Mutations in a helical minibinder against a transposase

Target, a transposase from Alphaproteobacteria (possibly a single domain of it): MNGVVWRGKVNWWCRIWPVRIVVATRPVDFRKGHDGLAALVQNELRKEPFTGAVFVFRSKRADRLKLLYWDGTGLVMTYKRLEETTFTWPAIRDGLMSLNHAQFEALFAGLDWRKVKALSARPPAAAE

Starting binder, 63 residues: SMSLREFLRSSRRTFIIRLMALRARIRRSKPSPEERRRLVREFLRDKRESFKEMKKVYLKENQ

Computed backbone of the complex, before any changes:
Amino acid sequence: MNGVVWRGKVNWWCRIWPVRIVVATRPVDFRKGHDGLAALVQNELRKEPFTGAVFVFRSKRADRLKLLYWDGTGLVMTYKRLEETTFTWPAIRDGLMSLNHAQFEALFAGLDWRKVKALSARPPAAAE
Amino acid sequence: SMSLREFLRSSRRTFIIRLMALRARIRRSKPSPEERRRLVREFLRDKRESFKEMKKVYLKENQ
Repeated sequence: MNGVVWRGKVNWWCRIWPVRIVVATRPVDFRKGHDGLAALVQNELRKEPFTGAVFVFRSKRADRLKLLYWDGTGLVMTYKRLEETTFTWPAIRDGLMSLNHAQFEALFAGLDWRKVKALSARPPAAAE
Repeated sequence: SMSLREFLRSSRRTFIIRLMALRARIRRSKPSPEERRRLVREFLRDKRESFKEMKKVYLKENQ
């Protein structure tokens, strides 16, 4: 019985997913700035903040959202506050959850990201 | 209640954020020209598919 020999390569799906969206499920103190959030990513979430992954944080009331990502030249923080509603947030679990891009767009818009169908294979939970 | 204009503006903001993050990833990994073209192609396909799903959710919640 002839076996098919696959050439050993790094997981192609991890290499072809261009941007990872990683949501911190627990609220974060929004008095933290760029350095405070980057330290939280490194020390509490055990991830690298400079890889091009987009990290997403909620306030206690979930009426505010912050993003943190490295854009190639600097650490960028984006802030959004909903005036009358709250963001729909994942349940508090292991501290992190990955979203596909459609789920991220829904979350950021203040829509229910849970109503978004899975569109393509997600990267493994261990995002870069 | 989200207007169509606000929805489109939000979609544009997330696209730009993802595009900037893609640039950072490409600068770090330095893919071959062929791999770079593949990454961009997949990124654009994912953007089109994601927008279709987002529009469905938007219409259900605002119509």

The site centers on a target helix that presents H101, A102, F104, E105, A106, F108 and A109, followed by a stretch carrying L111, D112 and K115. Nearby are the target's strand residues V54, L67, Y69 and W70, and its loop residues P18, V19 and D71. The binder meets this surface with two helices. In the starting model, the first runs from target A109 and F108 across to the strands, and the second runs past target H101 and A102 toward L111. All structures and outcomes here are computed, with each effect judged by how a structure prediction model scores the interface and nothing measured in a lab.

Each step is made from, and compared with, the best variant so far, called the working design. Mutations always refer to the binder.

Step 1 is E61R, in the loop at the binder's C terminus. E61 rests against target L111, hydrogen bonds to the backbone of D112 and forms a salt bridge with K115, but it also sits near the negative charge of D112. The mutation is predicted to be helpful, and it enters the working design. R61 keeps only the contact with L111. Elsewhere, binder R25 gains a hydrogen bond to the backbone of target P18, and binder D46 reaches target W17. Relief of the repulsion from D112 may outweigh the lost polar contacts.

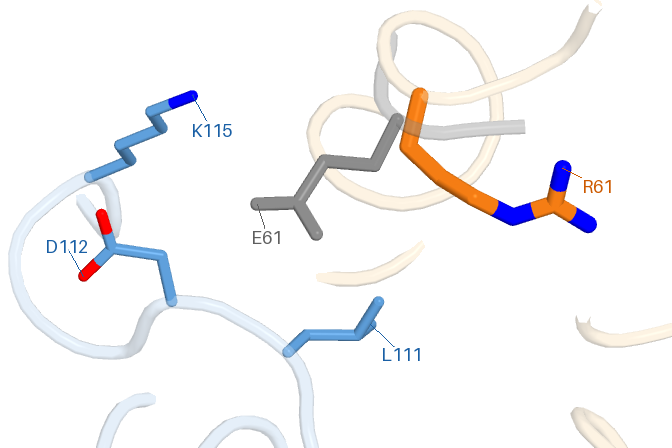
E61R beside target L111, D112 and K115, with the old side chain in gray, the new one in orange and target residues in blue. Here and below, any dashes link polar atoms that lie close in one sampled model; the text counts only contacts that most of the models share.

Step 2 is S10D/T14A, both in the first helix. S10 touches target A109, and T14 nestles among target F104, E105 and F108. The pair ranks worse and is set aside. The model cannot place this variant reliably, so there are no new contacts to read. Aspartate may be costly against a nonpolar surface, and alanine may leave a gap beside the aromatic rings, but the two effects cannot be separated.

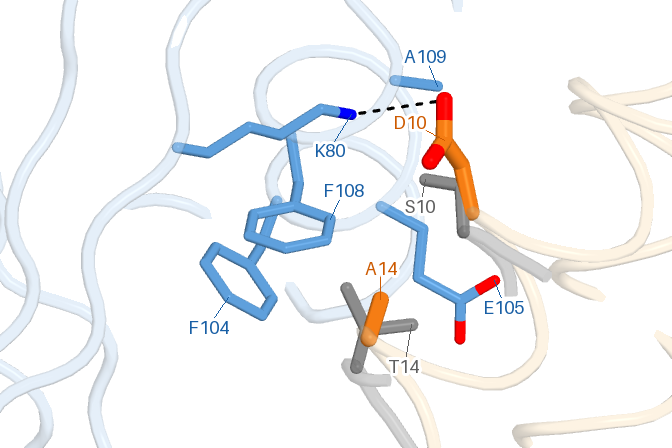
S10D/T14A with target K80, F104, E105, F108 and A109.

Step 3 is T14K, which changes only the threonine lying against target F104, E105 and F108. The result is a large predicted loss, and T14 stays. No dependable arrangement of the complex emerges. Lysine could in principle pair with E105, but a long, charged side chain probably fits poorly where the helix presses against two phenylalanines.

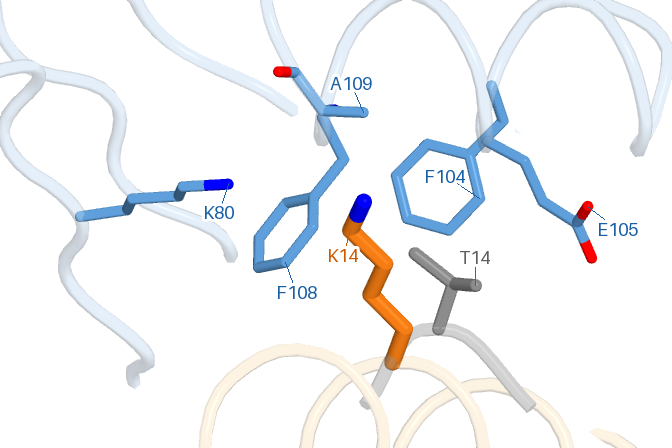
T14K overlaid on the working design's pose, with target K80, F104, E105, F108 and A109.

Step 4 is E53Y, in the second helix. In the working design, E53 lies along target V116 and K117 and hydrogen bonds to the K117 backbone. Tyrosine is predicted to destabilize the complex severely and is not kept. The binder's placement becomes uncertain. A plausible reading is that glutamate suits both the backbone and the positively charged surroundings, while a bulky neutral ring does not.

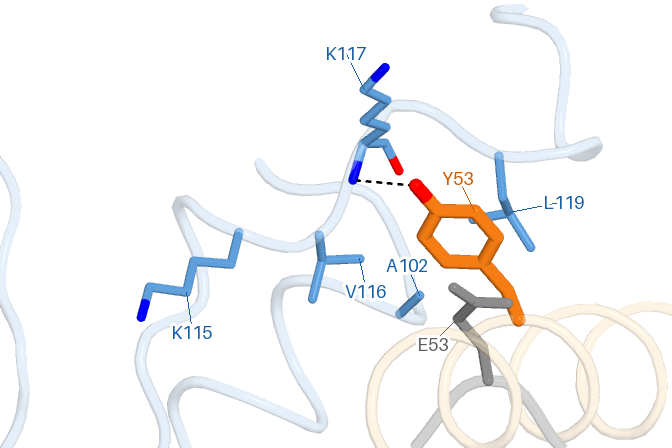
E53Y with target A102, K115, V116, K117 and L119.

Step 5 is S50E, one turn earlier on the same helix, where serine touches target A102. This variant is far inferior by the score, so S50 remains. Its contacts cannot be assigned with confidence. Contact between serine and alanine implies a close approach of the two chains, which likely leaves little room for a longer, charged side chain.

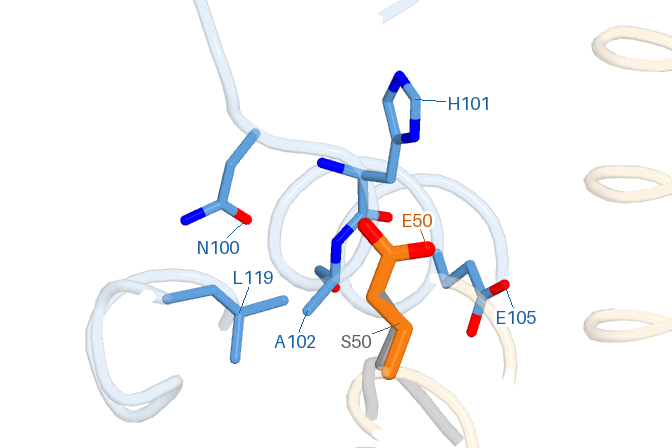
S50E overlaid on the working design's pose, with target N100, H101, A102, E105 and L119.

Step 6 is R13F, at a first-helix arginine that leans on target F108. The mutation is predicted to be very harmful and is dropped. The model settles on no trustworthy pose, so the cause is unclear. Arginine can lay its flexible chain or flat guanidinium group against a ring while staying partly in water, and a rigid phenylalanine may be unable to copy that arrangement.

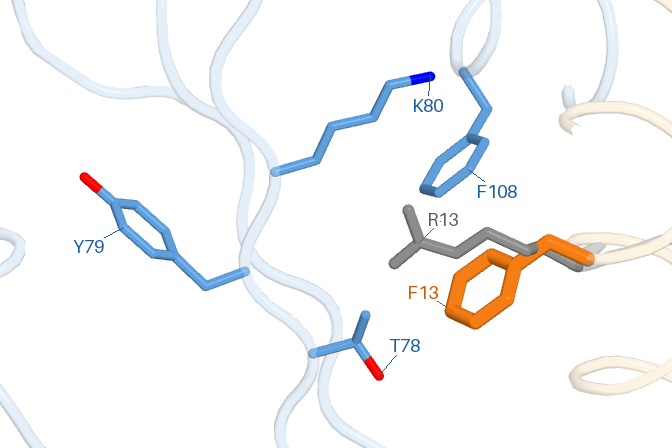
R13F with target T78, Y79, K80 and F108.

Step 7 is M20R, farther along the first helix, where methionine only grazes target Y69 and D71. This is a predicted gain, and the working design becomes M20R/E61R. R20 now lies against D71, while binder D46 loses its contact with target W17. The likely benefit is a positive charge beside an aspartate, in place of a nonpolar side chain that had little to rest on.

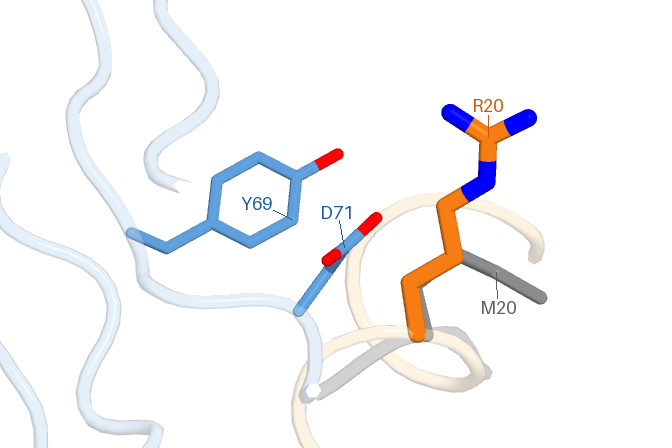
M20R with target Y69 and D71.

Step 8 is S11N/R28Y, at widely separated points on the first helix. S11 hydrogen bonds to target E105, and R28 touches target T51. The variant ranks far worse, and neither mutation is carried forward. N11 still bonds to E105 and Y28 still meets T51, although binder F43 loses touch with target P18. These modest changes do not explain so large a drop, and neither mutation can be singled out.

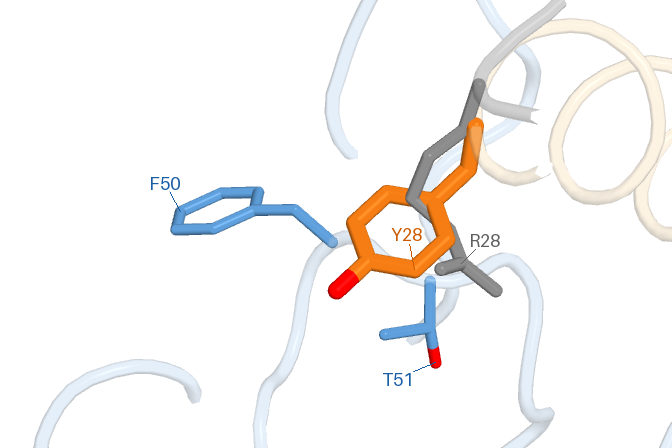
R28Y with target F50 and T51.

Step 9 is T14H, again at the threonine among target F104, E105 and F108. A large predicted loss follows, leaving the working design unchanged. As with lysine, the binder cannot be positioned reliably. Both larger replacements fare badly, and the alanine variant also lost ground, though in company with S10D. Together they suggest a tight space that suits a compact, branched side chain.

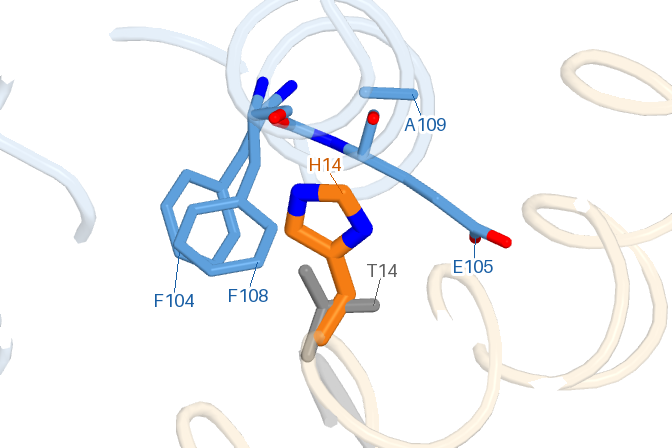
T14H overlaid on the working design's pose, with target F104, E105, F108 and A109.

Step 10 is R61K, which exchanges one positive residue for another where the binder's terminal loop touches target L111. Lysine is inferior by the score, so R61 stays. K61 still contacts L111, but binder E53 loses its contact with target V116. Charge alone seems not to account for the preference here. Arginine's longer reach and broader end may matter, though the local contacts show no difference.

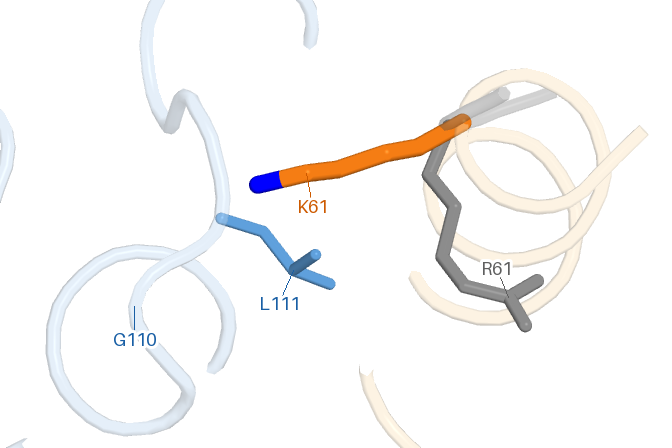
R61K with target G110 and L111.

Step 11 is M54N, in the second helix, where methionine lies over target E105 and A106. It is predicted to destabilize the complex greatly and is discarded. The resulting pose is too uncertain to interpret. Asparagine probably replaces useful nonpolar contact with an amide that is costly to bury without hydrogen bond partners.

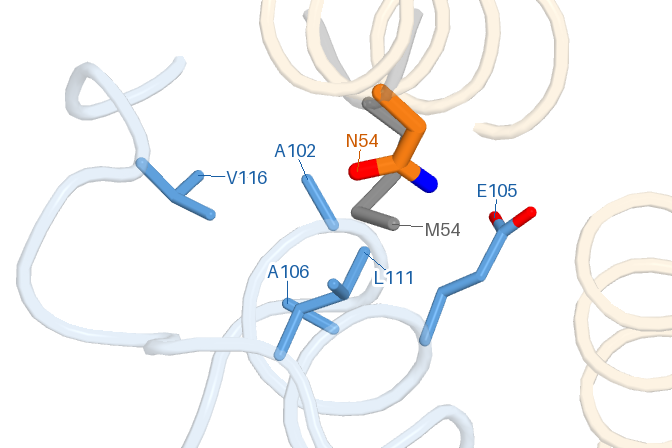
M54N overlaid on the working design's pose, with target A102, E105, A106, L111 and V116.

Step 12 is A24V, at a first-helix alanine facing target W70 and D71. The mutation is predicted to be harmful, and A24 is retained. Valine keeps both contacts and adds target G52, while binder M2 reaches target L111 and binder V57 reaches target K115. However, binder R23 loses a salt bridge with target D71, and binder R25 loses a hydrogen bond to the backbone of target W17. The extra bulk may shift the helix enough to cost more in polar contacts than it adds in packing.

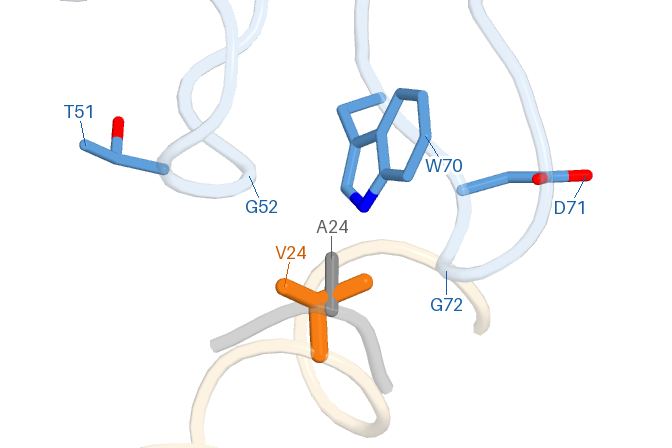
A24V with target T51, G52, W70, D71 and G72.

Step 13 is A21I, one turn earlier, where alanine touches only target V19. Isoleucine is superior by the score, making the working design M20R/A21I/E61R. I21 spans target V19, G52 and Y69. Binder M2 gains contact with target L111, and binder R25 now touches target I16 and bonds to its backbone. In exchange, binder I17 draws away from target V54 and L67, and binder R18 from target F104. Position 21 appears to face a nonpolar hollow that alanine leaves partly empty.

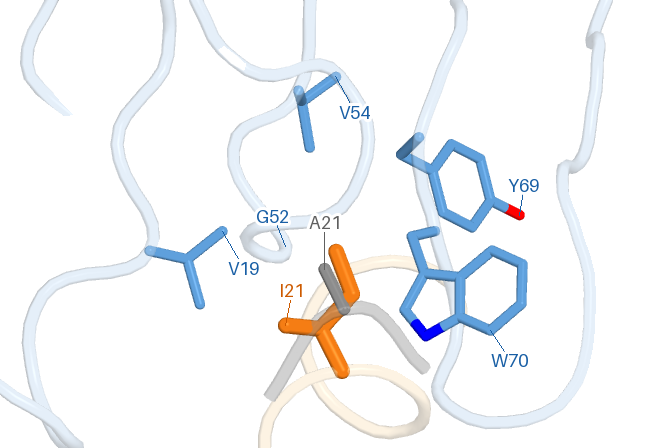
A21I with target V19, G52, V54, Y69 and W70.

Step 14 is R25W, in the first helix. R25 rests on target I16 and hydrogen bonds to the backbone at target I16, P18, T51 and G52. The mutation is predicted to be harmless but brings no gain, so the working design keeps R25. W25 gives up those contacts and lies against target R15. Also lost are the salt bridge from binder R20 to target D71 and the contacts of binder E42 and F43 with target W13 and W17, respectively. The contacts do not readily explain the even result, though the arginine's hydrogen bonds may be worth less than they appear.

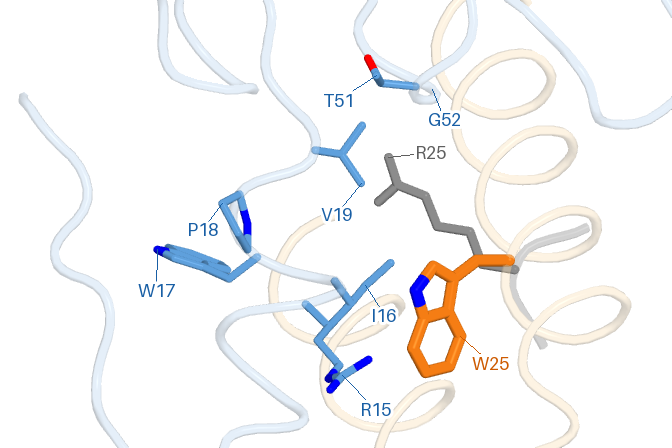
R25W with target R15, I16, W17, P18, V19, T51 and G52.

Step 15 is V57E, late in the second helix, where valine sits among target L111, K115 and V116. The outcome is a predicted loss, and V57 stays. E57 still touches L111 and K115 but loses V116, and it forms no salt bridge with the lysine. Binder R61 gains a hydrogen bond to the backbone of target G110. This patch seems to act mainly as a nonpolar surface despite the charge on K115.

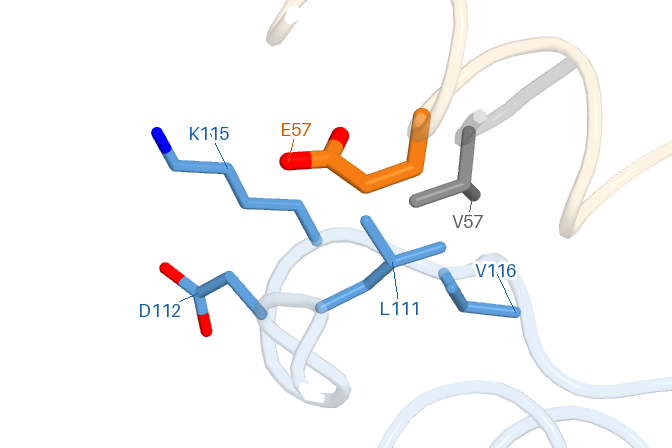
V57E with target L111, D112, K115 and V116.

Step 16 is E35F, near the start of the second helix, where glutamate touches target W12. The variant ranks about level with the working design and is not adopted. F35 touches the same tryptophan. Since such different side chains perform alike, this position probably lies at the rim of the interface and contributes little.

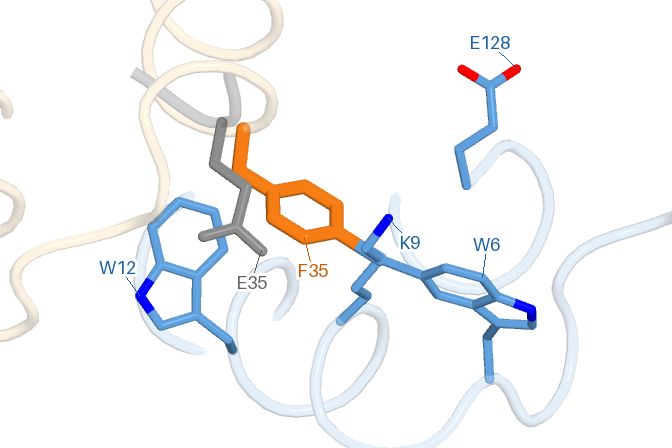
E35F with target W6, K9, W12 and E128.

Step 17 is R25Q/M54V, with one mutation in each helix. R25 touches target I16 and bonds to the backbone at I16, P18, T51 and G52, while M54 covers target E105 and A106. The pair is predicted to stabilize the complex, and both join the working design. Q25 stays against I16 and hydrogen bonds to the backbone of target W17. Binder V54 keeps the methionine's partners and adds target A102. Binder S11 now touches and hydrogen bonds to target E105, and binder Y58 meets target L111. Meanwhile E105 loses its contact with binder T14 and its salt bridge with binder R18, and binder M2 leaves target A109. Valine may let the helices fit together more closely while keeping the nonpolar character that asparagine lacked, but the gain can only be credited to the pair.

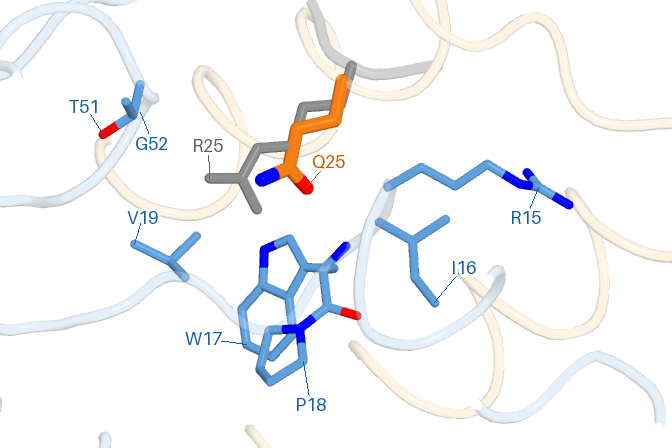
R25Q with target R15, I16, W17, P18, V19, T51 and G52.

The best design of the series is M20R/A21I/R25Q/M54V/E61R. It ranks far better than the start, and its interface is predicted with confidence.

Final sequence: SMSLREFLRSSRRTFIIRLRILRAQIRRSKPSPEERRRLVREFLRDKRESFKEVKKVYLKRNQ

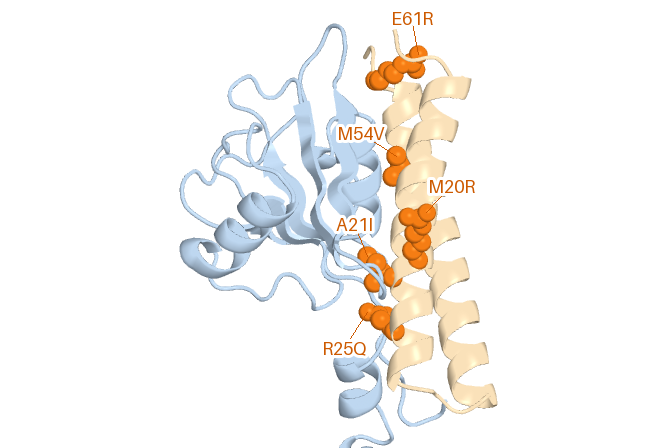
The whole final complex, with the target in pale blue, the binder in pale orange and the side chains that differ from the start as orange spheres.

Against this target, the predictions favor compact side chains facing the helix from H101 to A109. Binder T14 suits target F104 and F108, S50 suits target A102, and position 54 does best with a nonpolar residue over target E105 and A106. Beside them, R13 is strongly preferred to phenylalanine against target F108. In the final model, binder R18 and D46 also hydrogen bond to target H101, and binder K47 and E42 form salt bridges with target E105 and R122, respectively, although no step tests these positions.

Toward the target's strands, the predictions favor a larger hydrophobic residue such as isoleucine at binder position 21, a small one at 24, and arginine at 20 beside target D71. At the other end, they favor nonpolar V57 by target K115 and V116, E53 by target K117, and arginine at 61 by target L111 and D112. Binder positions 25 and 35 appear more permissive.

The changes to avoid, by these predictions, are larger or charged side chains at binder positions 14 and 50, polar ones at 54 and 57, added bulk at 24, a negative charge at 61, and aromatic replacements for R13 or E53. The pairs S10D/T14A and S11N/R28Y are also disfavored. Throughout, a nearby opposite charge or aromatic ring is a poor guide to predicted binding unless the side chain also fits the space available.